Side-chain replacements in a nanobody against a Vibrionaceae carrier domain-containing protein

Target, a carrier domain-containing protein from Vibrionaceae: MFSVIVEIISKIKNDPSLIKIATPESHLIEDLNLDSLDIIDFLLELEVAFDLKFDFDKIDFSMMESIHALQAFIEQEKERSATA

Starting nanobody (numbered sequentially, not by an antibody scheme): EVQLLESGGGLVQPGGSLRLSCAASGRVFSLFNIGWFRQAPGKGREFVATISKNGGSTYYGDSVKGRFTISRDNSKNTAYLQMNSLRAEDTAVYYCAAALPFKGPITDEGNVDYWGQGTQVTVSS

Predicted structure:
Amino acid sequence: MFSVIVEIISKIKNDPSLIKIATPESHLIEDLNLDSLDIIDFLLELEVAFDLKFDFDKIDFSMMESIHALQAFIEQEKERSATA
Amino acid sequence: EVQLLESGGGLVQPGGSLRLSCAASGRVFSLFNIGWFRQAPGKGREFVATISKNGGSTYYGDSVKGRFTISRDNSKNTAYLQMNSLRAEDTAVYYCAAALPFKGPITDEGNVDYWGQGTQVTVSS
């Protein structure tokens, strides 16, 4: 999961060095420099990569505080999709 | 890409009411705090009202507090501005604004991510 997430970020930013720089503790906005337009594209790319449809009403953006937090959010969304 | 489309503007007499709508394209509307700004001829753009992405918080400019009400319906991807007790001073082009909540308050137009095209409101006898 981590490598898929970082590949998507690297693609959106057009910056392959992010694959080597990113860690589970990296803040997506502060450390990896996703701006507002990037974040919308990123969320939509995550839906495609993981075959999910996020409940955007419930997103509070705390999942952007680290890649670890984002992984936890994706696992929750996978579980929600499986029980729906 | 998010597109915002305002509607509901028009000509109304002083003391009248109008309801503006701001419709958003796509599934991402509920990610955004929504605001309304207005610009009168020859003036800068002025903050009018904002509503949080979940609808739990609203805030109004002093000149409209008590007269205007902002609301949203995320199931319809639409925000609304109910404008009551309209005055000549309310004459302006009204713009819908959308901002992700992490850049800062939408009351600062520099934090706005997307703007609508505007709808004209004219208050005249």

All structures were modeled rather than measured, so every effect on binding should be read as a prediction.

1. The nanobody replacements S30D and L31V, in CDR1, were computed to be unfavorable relative to the starting sequence. S30 had hydrogen-bonded to target D57, and L31 had rested against target F56, I59 and F61. The candidate could not be placed reliably, but aspartate may have repelled D57, and valine may have been too short for the hydrophobic patch.

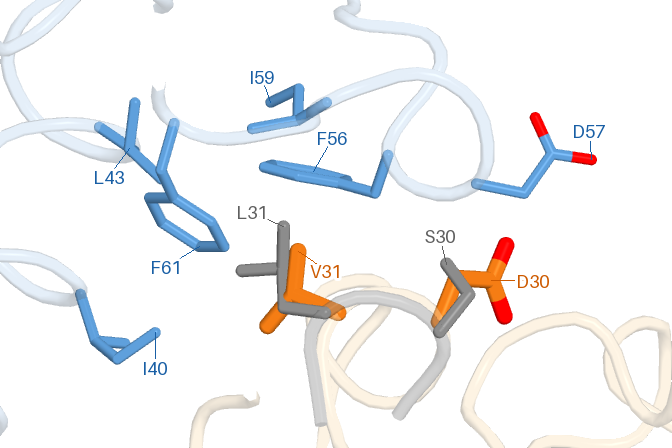
Nanobody S30D and L31V near target F56, D57, I59 and F61, with old side chains gray, new ones orange and target residues blue. In every panel, a dashed line is a polar contact in that particular model; the text counts only contacts that most of the models share.

2. R27L with S30F was computed to be strongly unfavorable. In the parent sequence, nanobody R27 formed a salt bridge with target E47 and lay against target F56. No dependable pose emerged, though leucine could not have supplied that charge, nor phenylalanine the hydroxyl of S30.

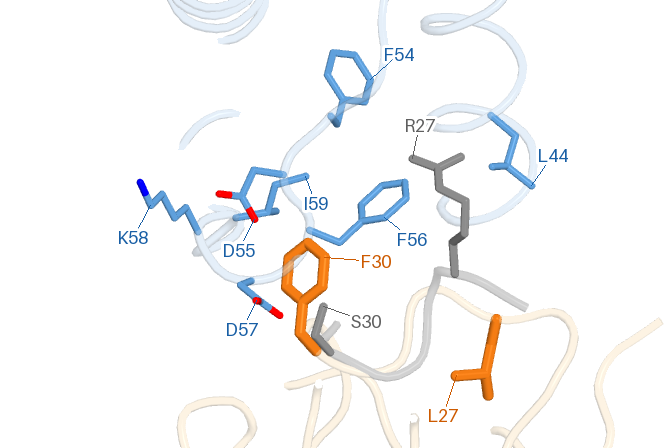
R27L and S30F superposed on the parent pose, near target F54, F56 and D57.

3. In CDR3, F102I and D113S gave an unfavorable prediction. I102 still touched target I29 and F61 but no longer reached I39. S113 kept the hydrogen bond to target S36 without the aspartate's packing. Smaller side chains plausibly left this region less well filled.

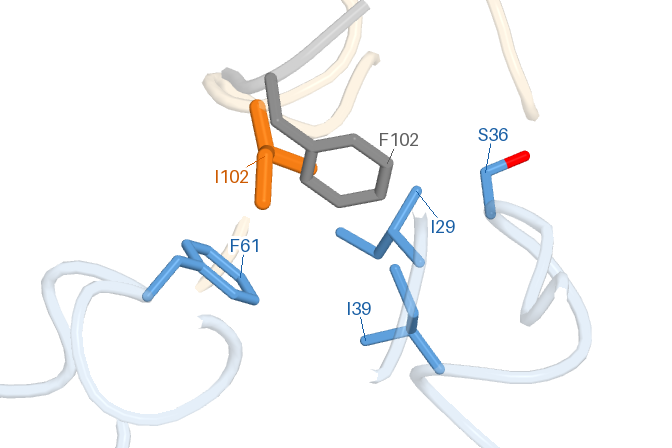
F102I among target I29, S36, I39 and F61.

4. The computed effect of R27M and D113E was strongly unfavorable. Methionine removed the charge that had paired with target E47, while glutamate lengthened a side chain that had hydrogen-bonded to target S36. The binding mode was uncertain, and either change could have contributed.

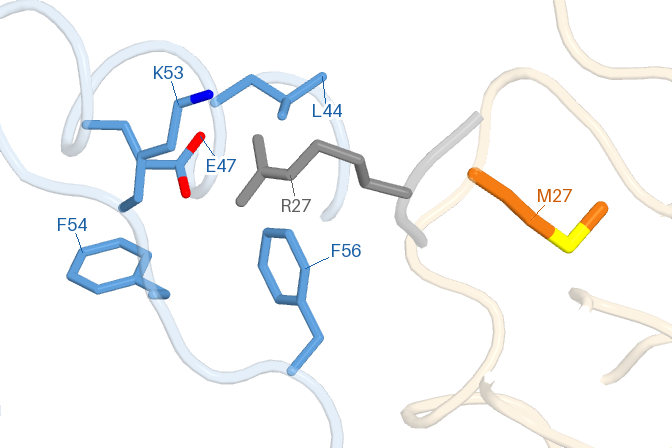
R27M overlaid on the parent pose, beside target E47, K53 and F56.

5. A candidate carrying D113N and Y114M was computed to be unfavorable. N113 retained the hydrogen bond to target S36 but not the packing. Nanobody Y114 had leaned on target L37, whereas methionine found no lasting partner, suggesting that the ring suited this spot better.

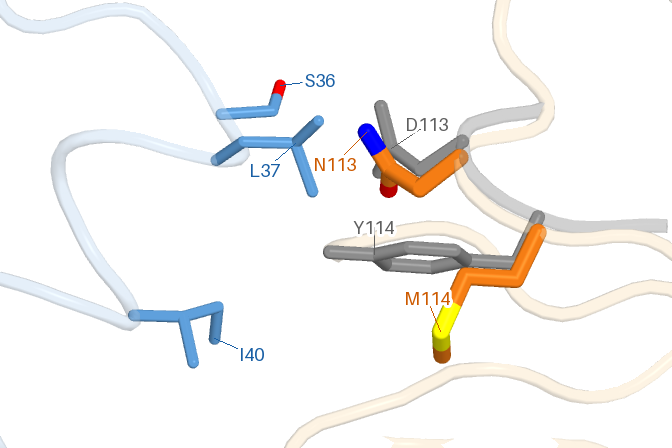
D113N and Y114M with target S36, L37 and I40.

6. For nanobody K53I and K103L, the prediction was unfavorable. K53, in CDR2, had hydrogen-bonded to the backbone of target I59, and K103 had only grazed target S36. The new contacts could not be assigned, but an isoleucine side chain cannot donate a hydrogen bond.

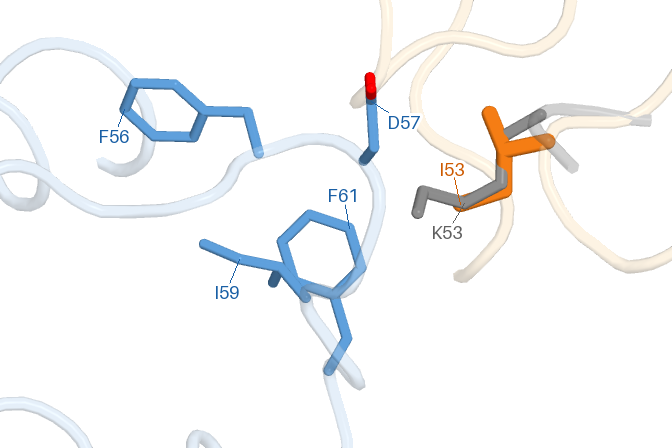
Nanobody K53I near target F56, D57, I59 and F61.

7. R27N and L31S together were computed to be strongly unfavorable. No trustworthy pose was obtained. Short, neutral asparagine could not reproduce the salt bridge to target E47, and serine was presumably a poor substitute for leucine against target F56, I59 and F61.

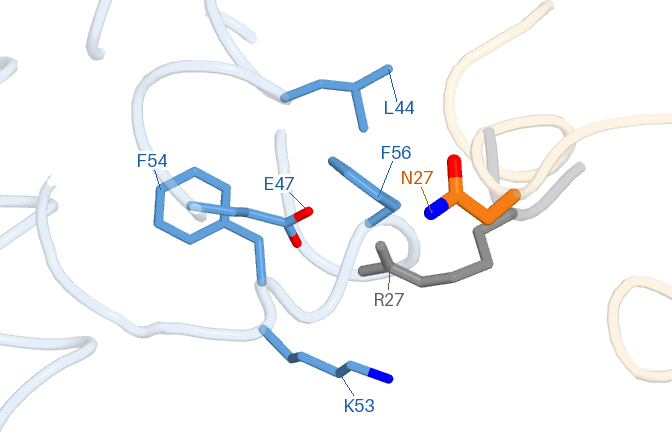
R27N placed on the parent pose, near target E47, F54 and F56.

8. Nanobody V28T with K53R was computed to be roughly neutral, and the parent sequence was retained. T28 kept valine's contact with target F56 but lost I40. R53 hydrogen-bonded to the target backbone at F56 as well as I59. The loss and gain may have offset each other.

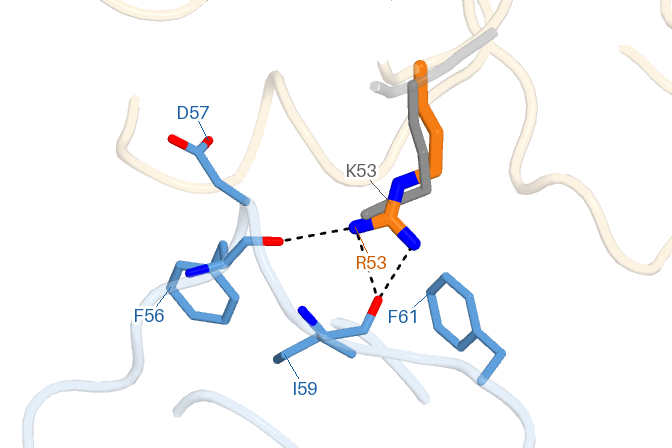
Nanobody K53R alongside target F56, D57, I59 and F61.

9. An unfavorable effect was computed for V28Y and L31M. Y28 added target L44 to valine's contacts with I40 and F56. M31 gained target I40 and L43 and kept F56 and I59, but left F61. The broader packing did not explain the result, although losing F61 may have mattered.

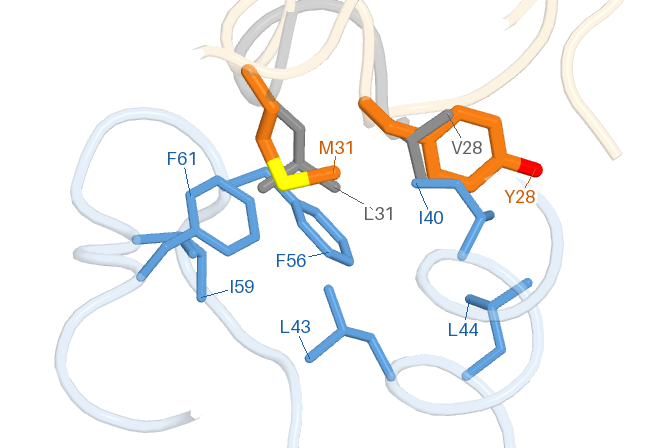
V28Y and L31M with target I40, L43, L44, F56 and F61.

10. L31K and F102Y were computed to be strongly unfavorable. Both original side chains had met hydrophobic target residues: F56, I59 and F61 for L31, and I29, I39 and F61 for F102. The pose was unresolved, but burying a charge or a hydroxyl there would probably have been costly.

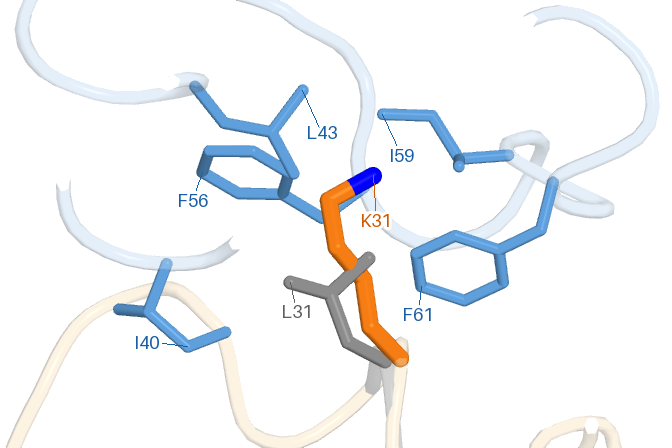
L31K superposed on the parent pose, among target F56, I59 and F61.

11. Nanobody S30G with K53R was computed to be favorable, and this candidate became the parent sequence. Glycine gave up serine's hydrogen bonds to target D57. However, R53 bonded to the target backbone at F56 and D57 as well as I59, and nanobody N74 gained packing and a hydrogen bond with D57. Since R53 had not reached the D57 backbone in candidate 8, removing serine may have opened that site to it.

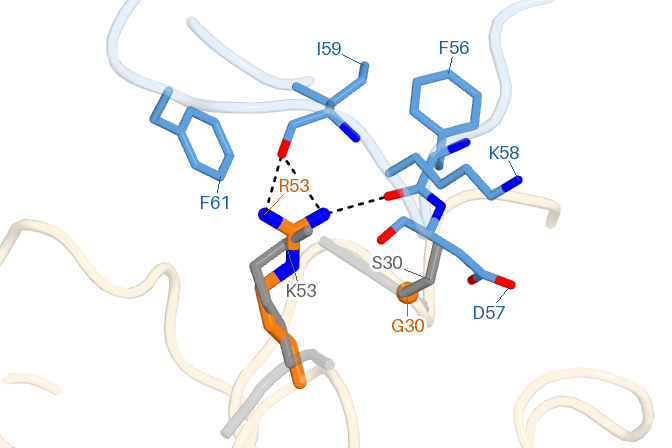
Nanobody S30G and K53R beside target F56, D57, K58 and I59.

12. Against the new parent sequence, R53H and F102M were computed to be unfavorable. H53 packed against target D57 and I59 and kept their backbone hydrogen bonds, but lost the bond to F56. M102 added target F61 to I29 and I39. Elsewhere, nanobody L31, L100 and Y114 lost target I59, I40 and L37, respectively, perhaps outweighing the gains.

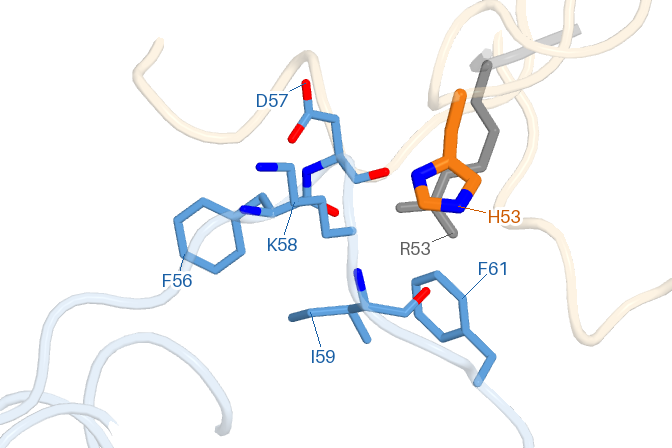
R53H near target F56, D57 and I59.

13. The prediction for R27M with F102Y was strongly unfavorable. In the parent sequence, R27 paired with target E47, hydrogen-bonded to the F54 backbone, and lay against F56 and the like-charged target K53. Nanobody F102 touched target I29 and I39. Without a reliable pose, the lost charge and the added hydroxyl both remained plausible causes.

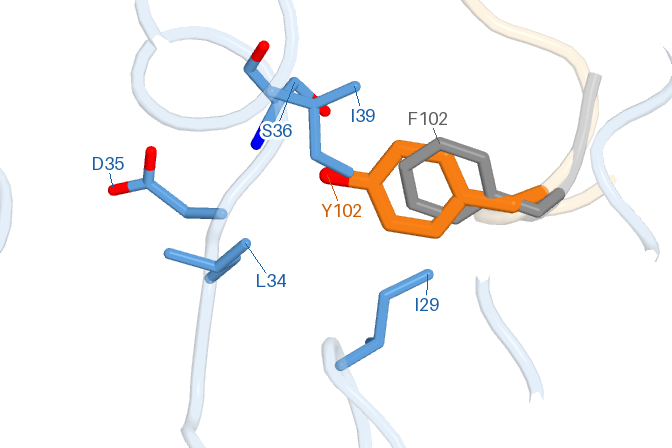
F102Y overlaid on the parent pose, near target I29, L34, S36 and I39.

14. Nanobody G30S and G56D were computed to be unfavorable. The restored serine regained its hydrogen bonds to target D57, while R53 lost its bond to that residue's backbone, consistent with competition between them. Nanobody R27 and L31 also lost packing against target K53 and L43, respectively. Neither G56 nor D56 made persistent target contact, though an effect of the added charge could not be excluded.

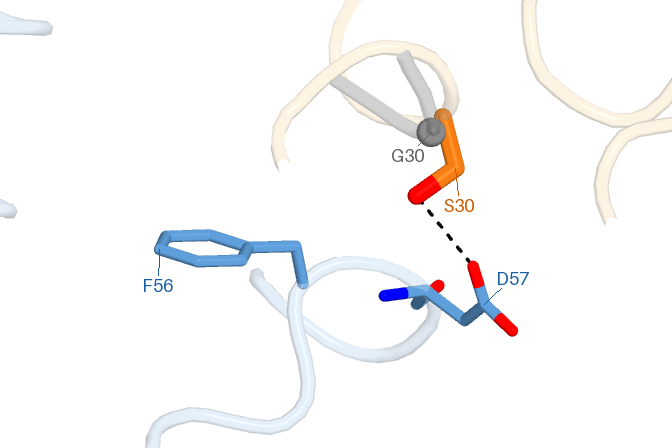
G30S beside target F56 and D57.

15. Combining R53K with L100W had an unfavorable computed effect. Lysine preserved arginine's backbone hydrogen bonds and touched target F61. Tryptophan kept leucine's contacts with target S36, I39 and I40, adding F61 and a hydrogen bond to the S36 backbone. Apart from nanobody Y114 losing target L37, the contacts offered little explanation.

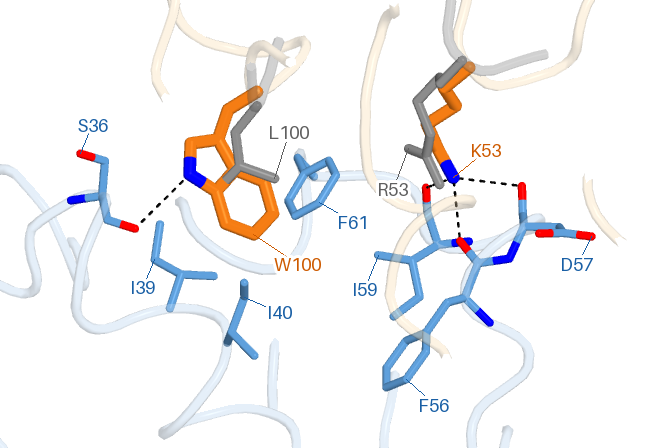
R53K and L100W with target S36, I39, I40, I59 and F61.

16. V28M and F102L were computed to be favorable, and both were carried into the parent sequence. M28 reached target L44 while keeping I40 and F56, and L102 kept target I29 while exchanging I39 for F61. Nanobody N74 lost its contacts with target D57. A better hydrophobic fit was a plausible cause, but neither replacement was tested alone.

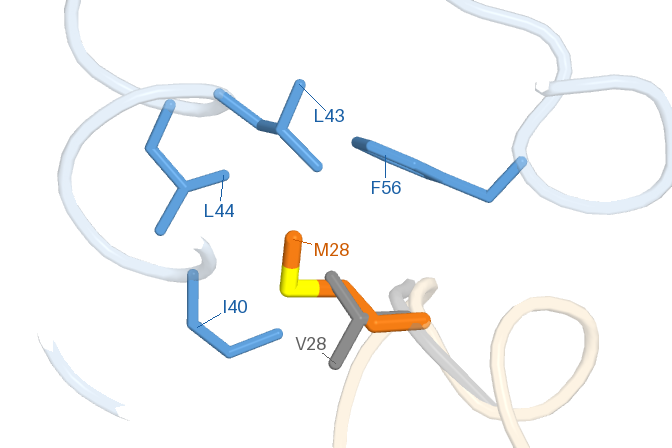
V28M among target I40, L43, L44 and F56.

17. A strongly unfavorable effect was computed for R27P and G30K. Proline only brushed target F56, losing arginine's interactions with target E47, K53 and F54. Unlike glycine, K30 packed against target F56 and D57 and formed a salt bridge with D57. Meanwhile, nanobody R53 lost the D57 backbone and L31 lost target L43. The new salt bridge apparently did not compensate.

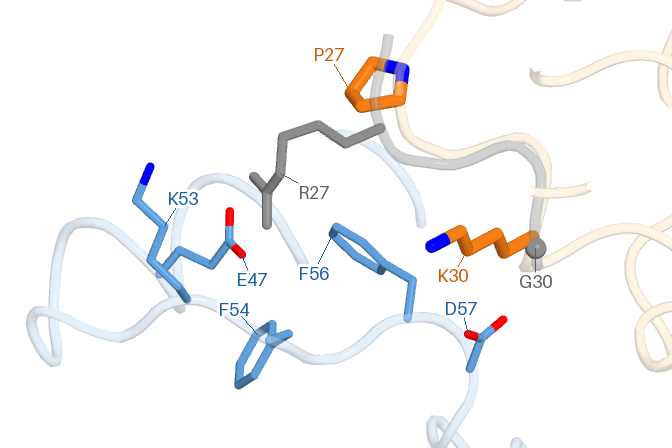
R27P and G30K near target E47, K53, F54, F56 and D57.

18. L102M with Y114R was computed to be unfavorable. M102 added target I39 to I29 and F61, but R114 only skimmed target L37 and I40, where tyrosine had packed against L37. Nanobody L100 also lost target I40 and F61. Arginine may have been too polar for this hydrophobic surface.

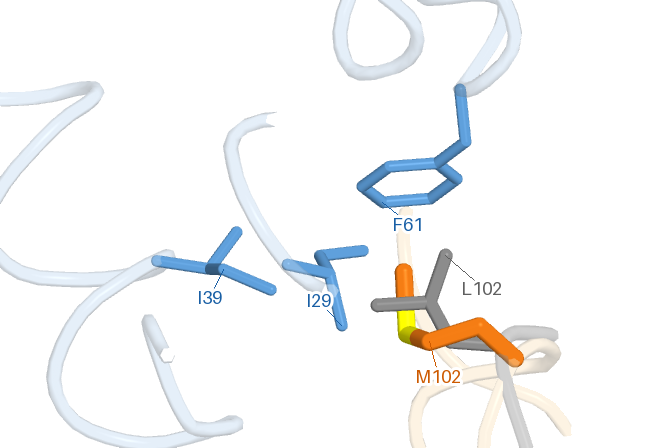
L102M with target I29, I39 and F61.

The best design overall was candidate 16, carrying V28M, S30G, K53R and F102L: EVQLLESGGGLVQPGGSLRLSCAASGRMFGLFNIGWFRQAPGKGREFVATISRNGGSTYYGDSVKGRFTISRDNSKNTAYLQMNSLRAEDTAVYYCAAALPLKGPITDEGNVDYWGQGTQVTVSS

It was computed to be far more favorable than the starting nanobody, with moderate confidence in the modeled interface.

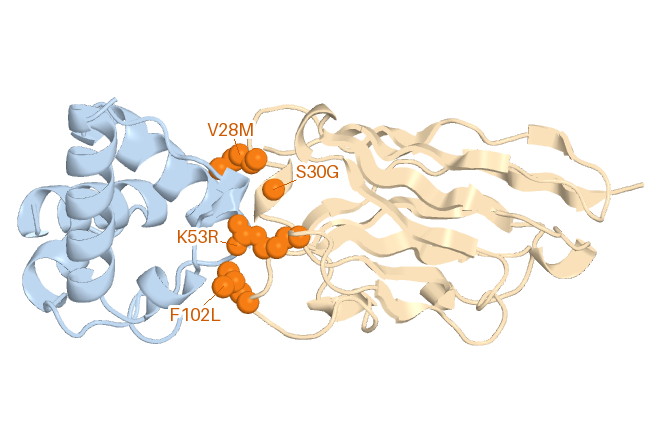
The final complex, with the target pale blue, the nanobody pale orange and side chains that differ from the start as orange spheres.

Overall, the predictions favored nonpolar side chains over the target's hydrophobic face, supported by specific polar contacts. Because replacements came in pairs, the preference at each position remained an inference. In CDR1, flexible M28 covered target I40, L44 and F56, and L31 covered target L43, F56, I59 and F61. In CDR3, L100, P101 and L102 gathered around target F61, with the leucines also reaching target I29, I39 and I40, while aromatic Y114 covered target L37. The favored polar residues were R27 for target E47, R53 for the target backbone at F56, D57 and I59, and D113 for target S36. Glycine at nanobody position 30 appeared to leave room for R53.

The predictions argued most consistently against replacing R27, as every candidate lacking it was computed to be strongly unfavorable. They also disfavored candidates with small or charged residues at nanobody position 31, tyrosine or methionine at 102, or any tested replacement at 113 or 114. Bulky aromatics at 28 and 100 added contacts, but their candidates were still predicted to bind less well.